# Nanobody design against a DUF4440 domain-containing protein

The target is a DUF4440 domain-containing protein from Pseudomonas oryzihabitans.

Target sequence: MHPEQEIAQHIRELERQRYEAMVEGDCDTFRRLADPRLLYIHTNGLVDTLESYLEKLRSGYYVYHSIDHPIEHLEIDSLWAFVVGEMNCAMSVNGHAKTHHNRAAATWIHANGEWKLRSYQATPLK

Starting nanobody, numbered sequentially along the chain: QVQLQESGGGLVQAGGSLRLSCAASGSDFIVNWMGWYRQAPGKEREFVAGINSGGIKSYADSVKGRFTISRDNDTVYLQMNSLKPEDTAVYYCAAKVSSLADPDSQRTYWGQGTQVTVSS

The predicted pose of the binder on its target:
């Protein structure tokens, strides 16, 4: 397997693990997968840091009930990966049940032998 | 580890009521969120109702006004009124639980499920 194919497979697995952590509310796994400088940009323009996102996940302010997250584009470099796909979810935000259909962009960075989620942004689809 | 014990399912006629309960047990844990999901034959599991540690309640649109979730310590209840045949499903309790020592240890635990059957 070529090195780019190995990195691509790894990024697909990290994306799966990250979304699974969101549905489970698994803050340990999400923190392990994320860079401490993470900026998580929501469809309404609100920006969570890693710590503010995890507090909302831990407290049940964000509760993800299901997430479908097909990847549409995956660009690989030795130092970064850029992932674009859909993020279609059922969730509750502060008790309000919602369904979202989004295009999502995620940037992973490679440092010290590890890949970490550095940024995430979602844009609503109609 | 944490264990969830569900009870309260059964057979009821349309228009009737049932009350489900789910108790979390174990040692040295905090329950941050509890909720109910359901799965009908041949369908995906879907969210029904949830309640966080601050008492904020959430309901799927299909059950608003008919179902009420409540919580007493580590036990969650689902009061299901005005039941319809389309409410027939296996109902699963879920809890998001962390250890007292590590708030980031949160995991989702699932009950075994309890059958609710609503006959017309």
């Amino acid at each position: 397997m070529h090195p780019e194919q190995e990195i691509a497979q790894h990024i697909r697995e990290l994306e799966r693990q990250r979304y699974e952590a969101m549905v489970e509310g698994d803050c340990d796994t999400f923190r392990r997968l994320a860079d401490p400088r993470l900026l998580y940009i929501h469809t309404n323009g609100l920006v969570d840091t890693l710590e503010s996102y995890l507090e909302k996940l831990r407290s049940g302010y964000y509760v993800y009930h299901s997430i479908d997250h097909p990847i549409e584009h995956l660009e690989i470099d030795s130092l970064w990966a850029f992932v674009v796909g859909e993020m279609n979810c059922a969730m509750s935000v502060n008790g309000h049940a919602k369904t979202h259909h989004n295009r999502a962009a995620a940037t992973w960075i490679h440092a010290n032998g590890e890949w970490k989620l550095r940024s995430y942004q979602a844009t609503p689809l109609k | 580890q944490v264990q969830l014990q569900e009870s309260g399912g059964g057979l009821v006629q349309a228009g009737g009521s049932l009350r489900l309960s789910c108790a979390a047990s174990g040692s040295d844990f905090i329950v941050n969120w509890m909720g109910w999901y359901r799965q009908a034959p041949g369908k995906e599991r879907e969210f029904v109702a949830g309640i966080n540690s601050g008492g904020i309640k959430s309901y799927a649109d299909s059950v608003k006004g008919r179902f009420t979730i409540s919580r007493d310590n580590d036990t969650v209840y689902l009061q299901m009124n005005s039941l319809k045949p389309e409410d027939t499903a296996v109902y699963y309790c879920a809890a998001k639980v962390s250890s007292l020592a590590d708030p980031d240890s949160q995991r989702t635990y699932w009950g075994q499920g309890t059958q609710v059957t609503v006959s017309s």

All structures and binding outcomes here are computational predictions, not measurements.

## Round 1: K57I and S105K

What happens when the binder trades a lysine for isoleucine in CDR2 and gains a lysine in CDR3?

Predicted affinity rises sharply, and this design becomes the parent. Binder S105 only grazes target D28, whereas K105 forms a salt bridge with target D26, despite lying near the positive target R32. Position 57 hardly meets target G95 before or after.

Elsewhere, binder N52 and Q106 gain hydrogen bonds to the backbone of target S59 and E24, respectively. Binder R107 gives up its salt bridge to D26, and binder D104 loses both a salt bridge to target R31 and a close approach to the like-charged D28. The lysine's new pairing is a plausible source of the gain, but neither replacement is tested alone.

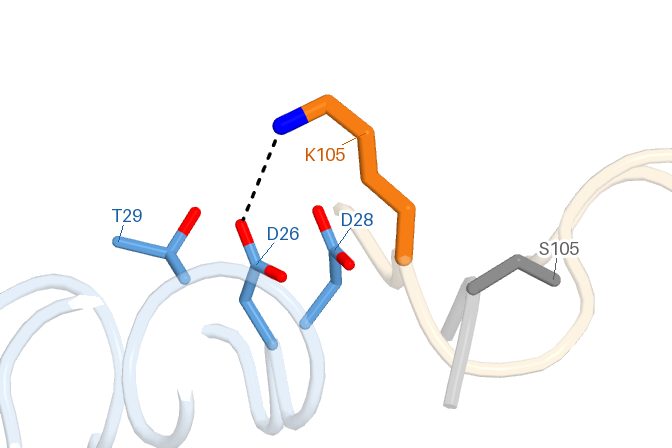
S105K near target D26, D28 and T29, with the old side chain gray, the new one orange and target residues blue. Throughout, dashed lines are the polar contacts of just the one model drawn; some don't hold up in repeat predictions, and the text doesn't count them.

## Round 2: I56F and S58D

How does CDR2 respond to an aromatic ring and an acid?

The variant scores far below the parent, and the model cannot place it reliably on the target. In the parent, binder I56 just brushes target N94 and G95, while binder S58 hydrogen-bonds to target S92 and the G95 backbone. Aspartate cannot donate a hydrogen bond as serine does, which may matter here, though the bulkier phenylalanine could also contribute.

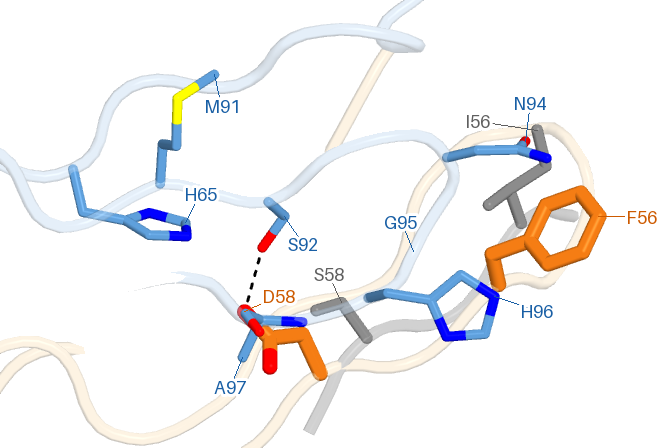
S58D and I56F with target H65, M91, S92 and N94 through A97.

## Round 3: K96I and Q106T

Can two long polar side chains in CDR3 give way to shorter, branched ones?

This pair is computed to be highly unfavorable and yields no dependable pose. The parent's K96 hydrogen-bonds to the backbone of target V23. Its Q106 bonds to the backbone of target E24 and G25 and rests against G25. Isoleucine has no side-chain donor, and threonine probably lacks glutamine's reach.

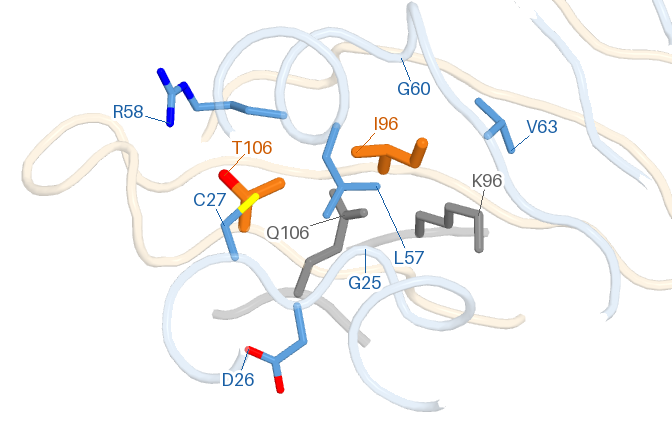
Q106T and K96I with target G25, D26, C27, L57, R58, G60 and V63.

## Round 4: I56N and I57S

What follows from making both CDR2 isoleucines polar?

The change is predicted to impair binding severely. Binder N56 does turn a glancing contact with target N94 into packing and a hydrogen bond, while S57 stays peripheral. Binder N32 also gains contacts with target R58, and binder S58 with target H96.

However, binder F47 leaves target A97, and binder N52 and S58 lose their bonds to the backbone of target S59 and G95. The new contacts appear to come at the expense of a better existing fit.

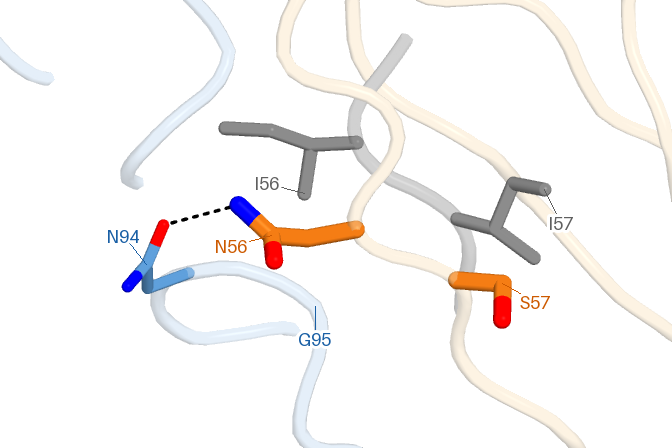
I56N and I57S beside target N94 and G95.

## Round 5: D104Y and K105G

What is the effect of removing two adjacent charges from CDR3?

The result is far inferior to the parent by the score. Binder Y104 keeps the backbone-to-backbone bonds with target C27 and D28, but merely lies against target R58, where D104 forms a salt bridge. Binder G105 has no side chain to pair with target D26. Losing two salt bridges is a likely explanation, and glycine may also loosen the loop.

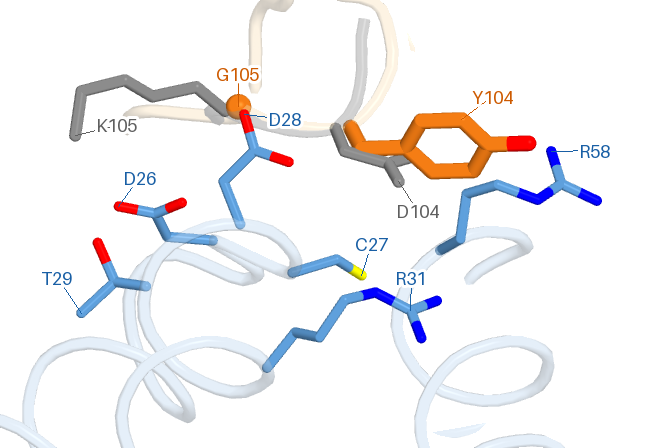
D104Y and K105G with target D26 through T29, R31 and R58.

## Round 6: I57L and T108S

How much do two conservative replacements matter?

Predicted affinity is essentially unchanged, and the parent is kept. Binder L57 skims target G95 just as I57 does. Binder S108 preserves both of threonine's hydrogen bonds to target E24, including the one from its own backbone. Serine retains the hydroxyl, so the missing methyl group seems to matter little.

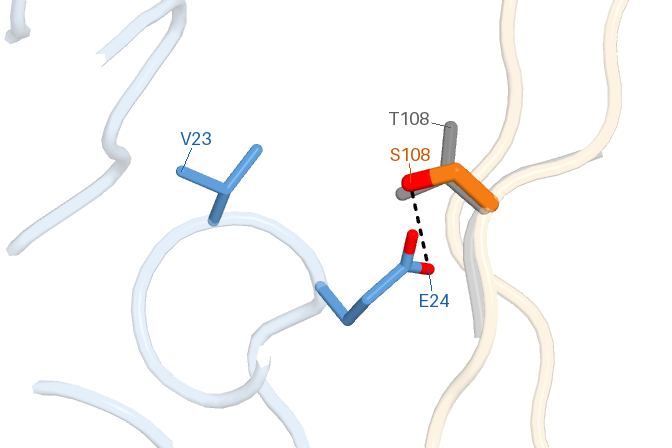
T108S beside target V23 and E24.

## Round 7: Y59M and R107F

How does the design fare with methionine in CDR2 and phenylalanine in CDR3?

Predicted affinity falls steeply, and no credible complex emerges. In the parent, binder Y59 makes only marginal contact with target G95 and A97, as does binder R107 with target E24. These contacts do not explain so large a loss. Either residue might instead support the nanobody's own loop shape.

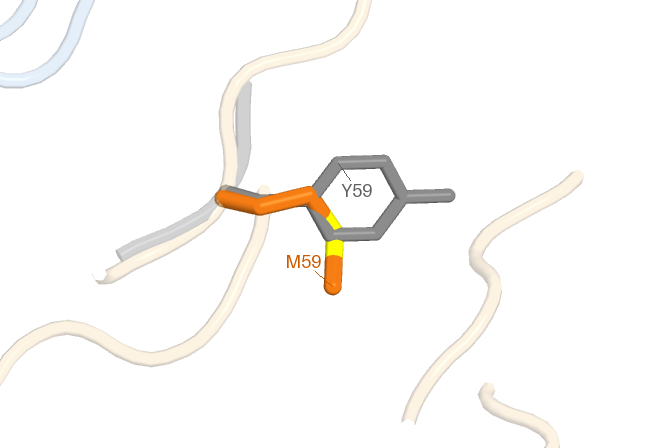
Y59M, with no target residue close enough to be drawn.

## Round 8: I56N and S58T

What if asparagine at binder position 56 is paired with threonine at 58?

The combination is computed to be strongly unfavorable, with its placement left uncertain. Threonine keeps the hydroxyl that binder S58 offers to target S92 and G95, but adds a methyl group where serine already fits closely against G95. Crowding is possible. Yet I56N, next to target N94, also appears in the large loss of round 4, so threonine cannot be singled out.

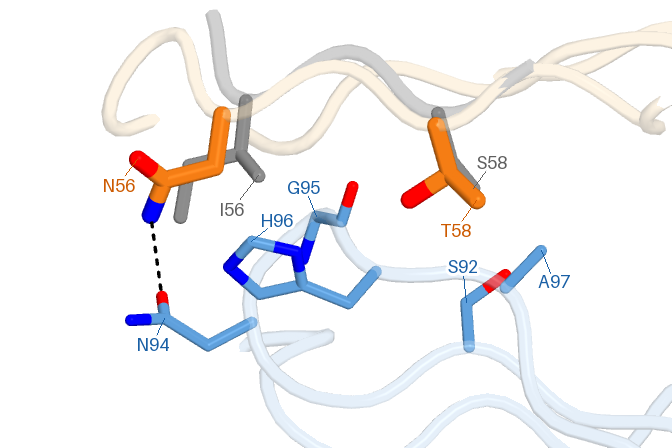
S58T and I56N with target S92 and N94 through A97.

## Round 9: D102Q and R107Y

What comes of neutralizing one acid and one base in CDR3?

This design scores well below the parent and lacks a trustworthy pose. Binder D102 sits near the like-charged target D28, so glutamine should relieve some repulsion, and binder R107 scarcely reaches target E24. The contacts leave the drop unexplained. As in round 7, an aromatic residue replaces R107, suggesting that the arginine may have a role beyond direct contact.

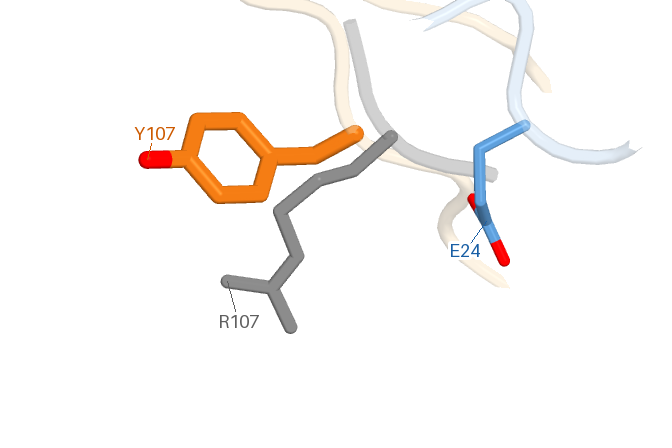
R107Y beside target E24.

## Round 10: I56N and D104Y

How do these two replacements behave together, with binder K105 left in place?

They are predicted to impair binding greatly. Binder Y104 loses the salt bridge to target R58 and its contacts with target C27, keeping only the backbone bond to target D28. Binder N56 again engages target N94, and binder F47, N52 and S58 lose the same contacts as in round 4, which hints that N56 shifts the fit. New contacts from binder N52 to target G60 and binder T108 to the target E24 backbone evidently do not compensate.

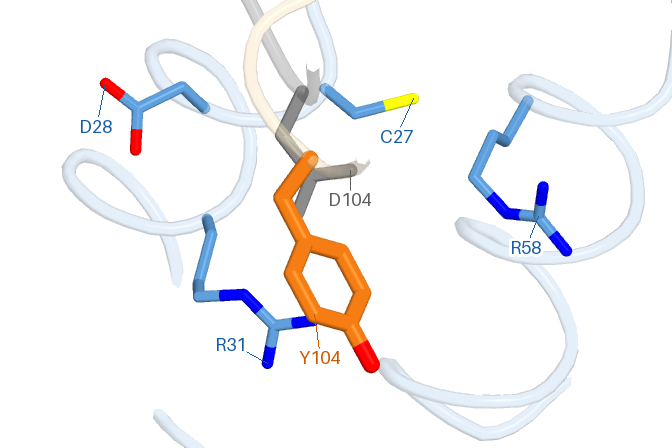
D104Y with target C27, D28, R31 and R58.

## Round 11: D104I and K105F

Can hydrophobic side chains stand in for the charged pair in CDR3?

The variant is markedly inferior by the score, and the model finds no convincing arrangement. The parent's D104 and K105 pair with target R58 and D26, respectively. Isoleucine and phenylalanine can form neither salt bridge, and nonpolar bulk probably suits this charged surface poorly.

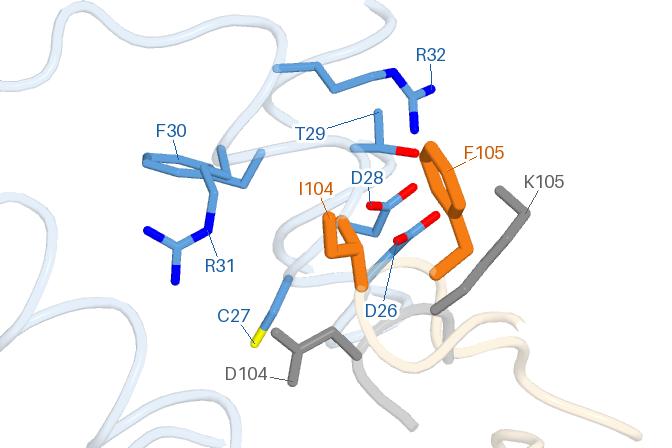
D104I and K105F, laid onto the parent's pose, with target D26 through R32.

## Round 12: D102G and D104S

What happens when two CDR3 aspartates become small, neutral residues?

Predicted affinity falls a long way, and the binding geometry is unresolved. Glycine removes the charge of binder D102 near target D28 but adds flexibility. Serine at binder position 104 stays polar yet cannot make the salt bridge to target R58. That lost pairing may outweigh any relief from repulsion.

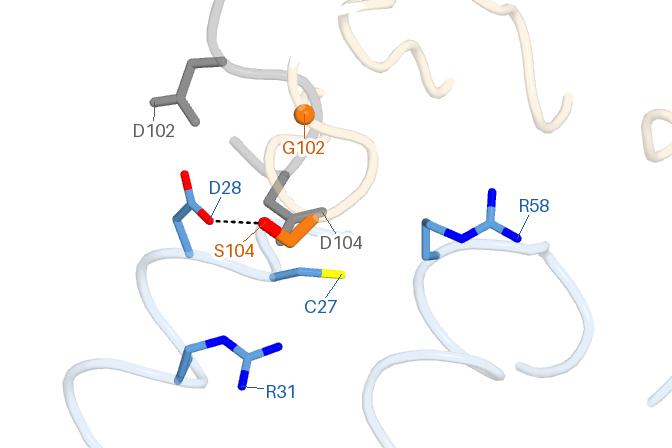
D104S and D102G with target C27, D28, R31 and R58.

## Round 13: I57T and K96N

What is the effect of short polar side chains at binder positions 57 and 96?

The design scores far beneath the parent, without a reliable pose. Binder I57 has little contact with target G95 to lose, but binder K96 bonds to the backbone of target V23. Asparagine can donate a hydrogen bond, though it may be too short to make this one. Round 3 is consistent with a need for lysine's reach, but neither round isolates it.

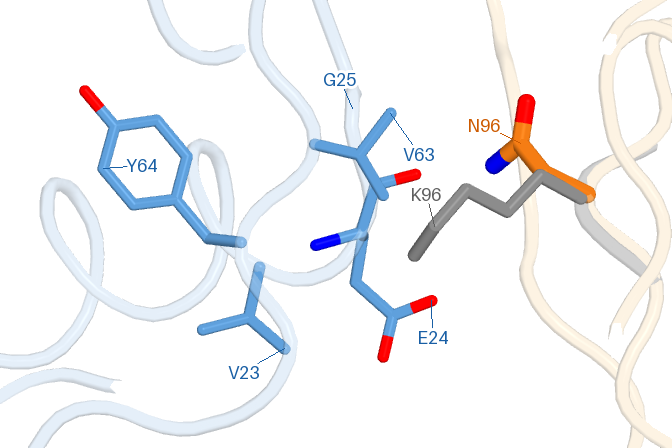
K96N, laid onto the parent's pose, with target V23, E24, G25, V63 and Y64.

## Round 14: Q106R and R107K

How does CDR3 take an extra positive charge alongside a swap of one base for another?

The pair is computed to be very unfavorable. Binder R106 still rests on target G25 and now reaches target R58, packing against it and bonding to its backbone. It loses glutamine's bonds to the backbone of target E24 and G25, however, and brings two positive residues together. Binder K107 remains at the fringe of E24. The exchange of contacts at 106 is the more visible explanation.

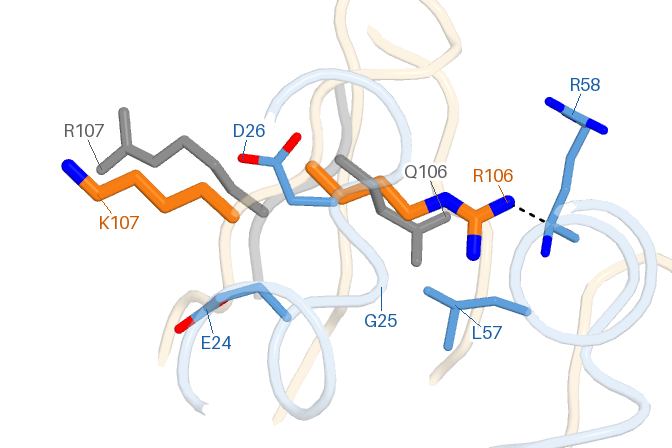
Q106R and R107K with target E24, G25, D26, L57 and R58.

## Round 15: S58D and D104Y

What if the binder loses an aspartate in CDR3 and gains one in CDR2?

Binding is predicted to be badly impaired, and the model settles on no firm pose. The replacements remove the serine that bonds to target S92 and G95 and the acid that pairs with target R58. Each has already appeared in a large loss, and together they probably disturb two separate anchors.

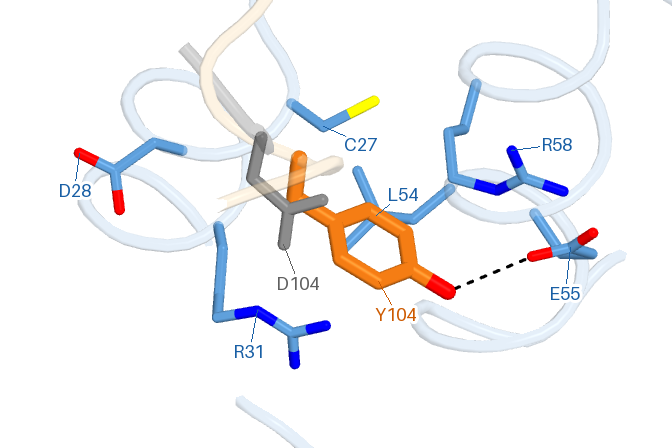
D104Y with target C27, D28, R31, L54, E55 and R58.

## Round 16: D102N and T108R

How does the design respond to an amide at binder position 102 and arginine at 108?

The change is predicted to improve binding, and both replacements are carried forward. Binder N102 keeps roughly aspartate's shape without its charge and only lightly meets target D28. Binder R108 gives up threonine's side-chain bond to target E24, keeps the bond from its own backbone, and reaches the backbone of target H65. Binder K96 also gains a bond to the target Y64 backbone, and binder K105 settles against target D26 and D28.

Less repulsion and longer reach may both help, but their shares are unknown. Neutralizing position 102 is no guarantee, as rounds 9 and 12 show.

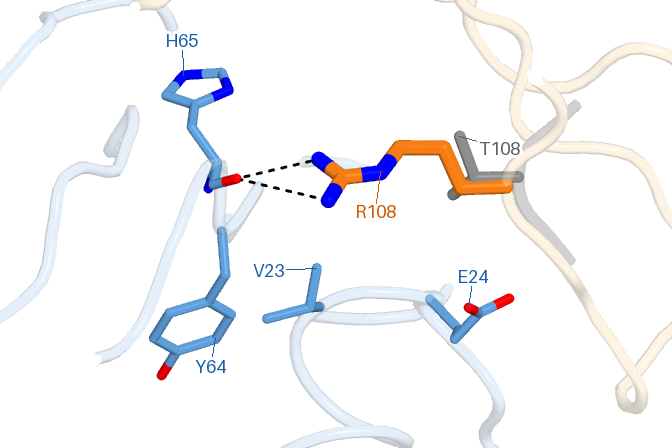
T108R with target V23, E24, Y64 and H65.

## The resulting design

The best design comes from round 16 and carries K57I, D102N, S105K and T108R. It scores far above the starting nanobody, and its interface is predicted with confidence.

Its sequence is: QVQLQESGGGLVQAGGSLRLSCAASGSDFIVNWMGWYRQAPGKEREFVAGINSGGIISYADSVKGRFTISRDNDTVYLQMNSLKPEDTAVYYCAAKVSSLANPDKQRRYWGQGTQVTVSS

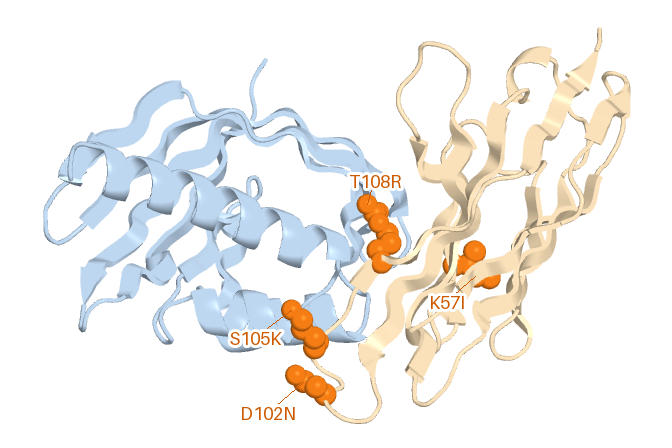
The whole final complex, with the target pale blue, the binder pale orange and side chains that differ from the start as orange spheres.

## What this target wants from a binder

The predictions favor complementary charges in CDR3: an acid at binder position 104 for target R58, and lysine at 105 for target D26, where it also hydrogen-bonds to target T29. They favor long hydrogen-bond donors that reach the target's backbone, with binder K96 bonding to V23 and Y64, Q106 to E24 and G25, and R108 to H65. Neutral asparagine at binder position 102 appears to suit the nearby target D28.

In CDR2, the favored designs keep the small hydroxyl side chain of S58 against target S92 and G95, and N52 bonded to the backbone of target S59. Binder W33 lies on target V63, Y37 on target H65, and F47 on target H65 and A97, although these aromatics are never varied.

Because all replacements come in pairs, the cautions are inferences. The predictions disfavor removing the acid at binder position 104, stripping the charge from 105, shortening 96, or altering 58 or 106. Designs that replace binder I56, Y59 or R107 also score much lower, so light contact does not mean a position is free to change.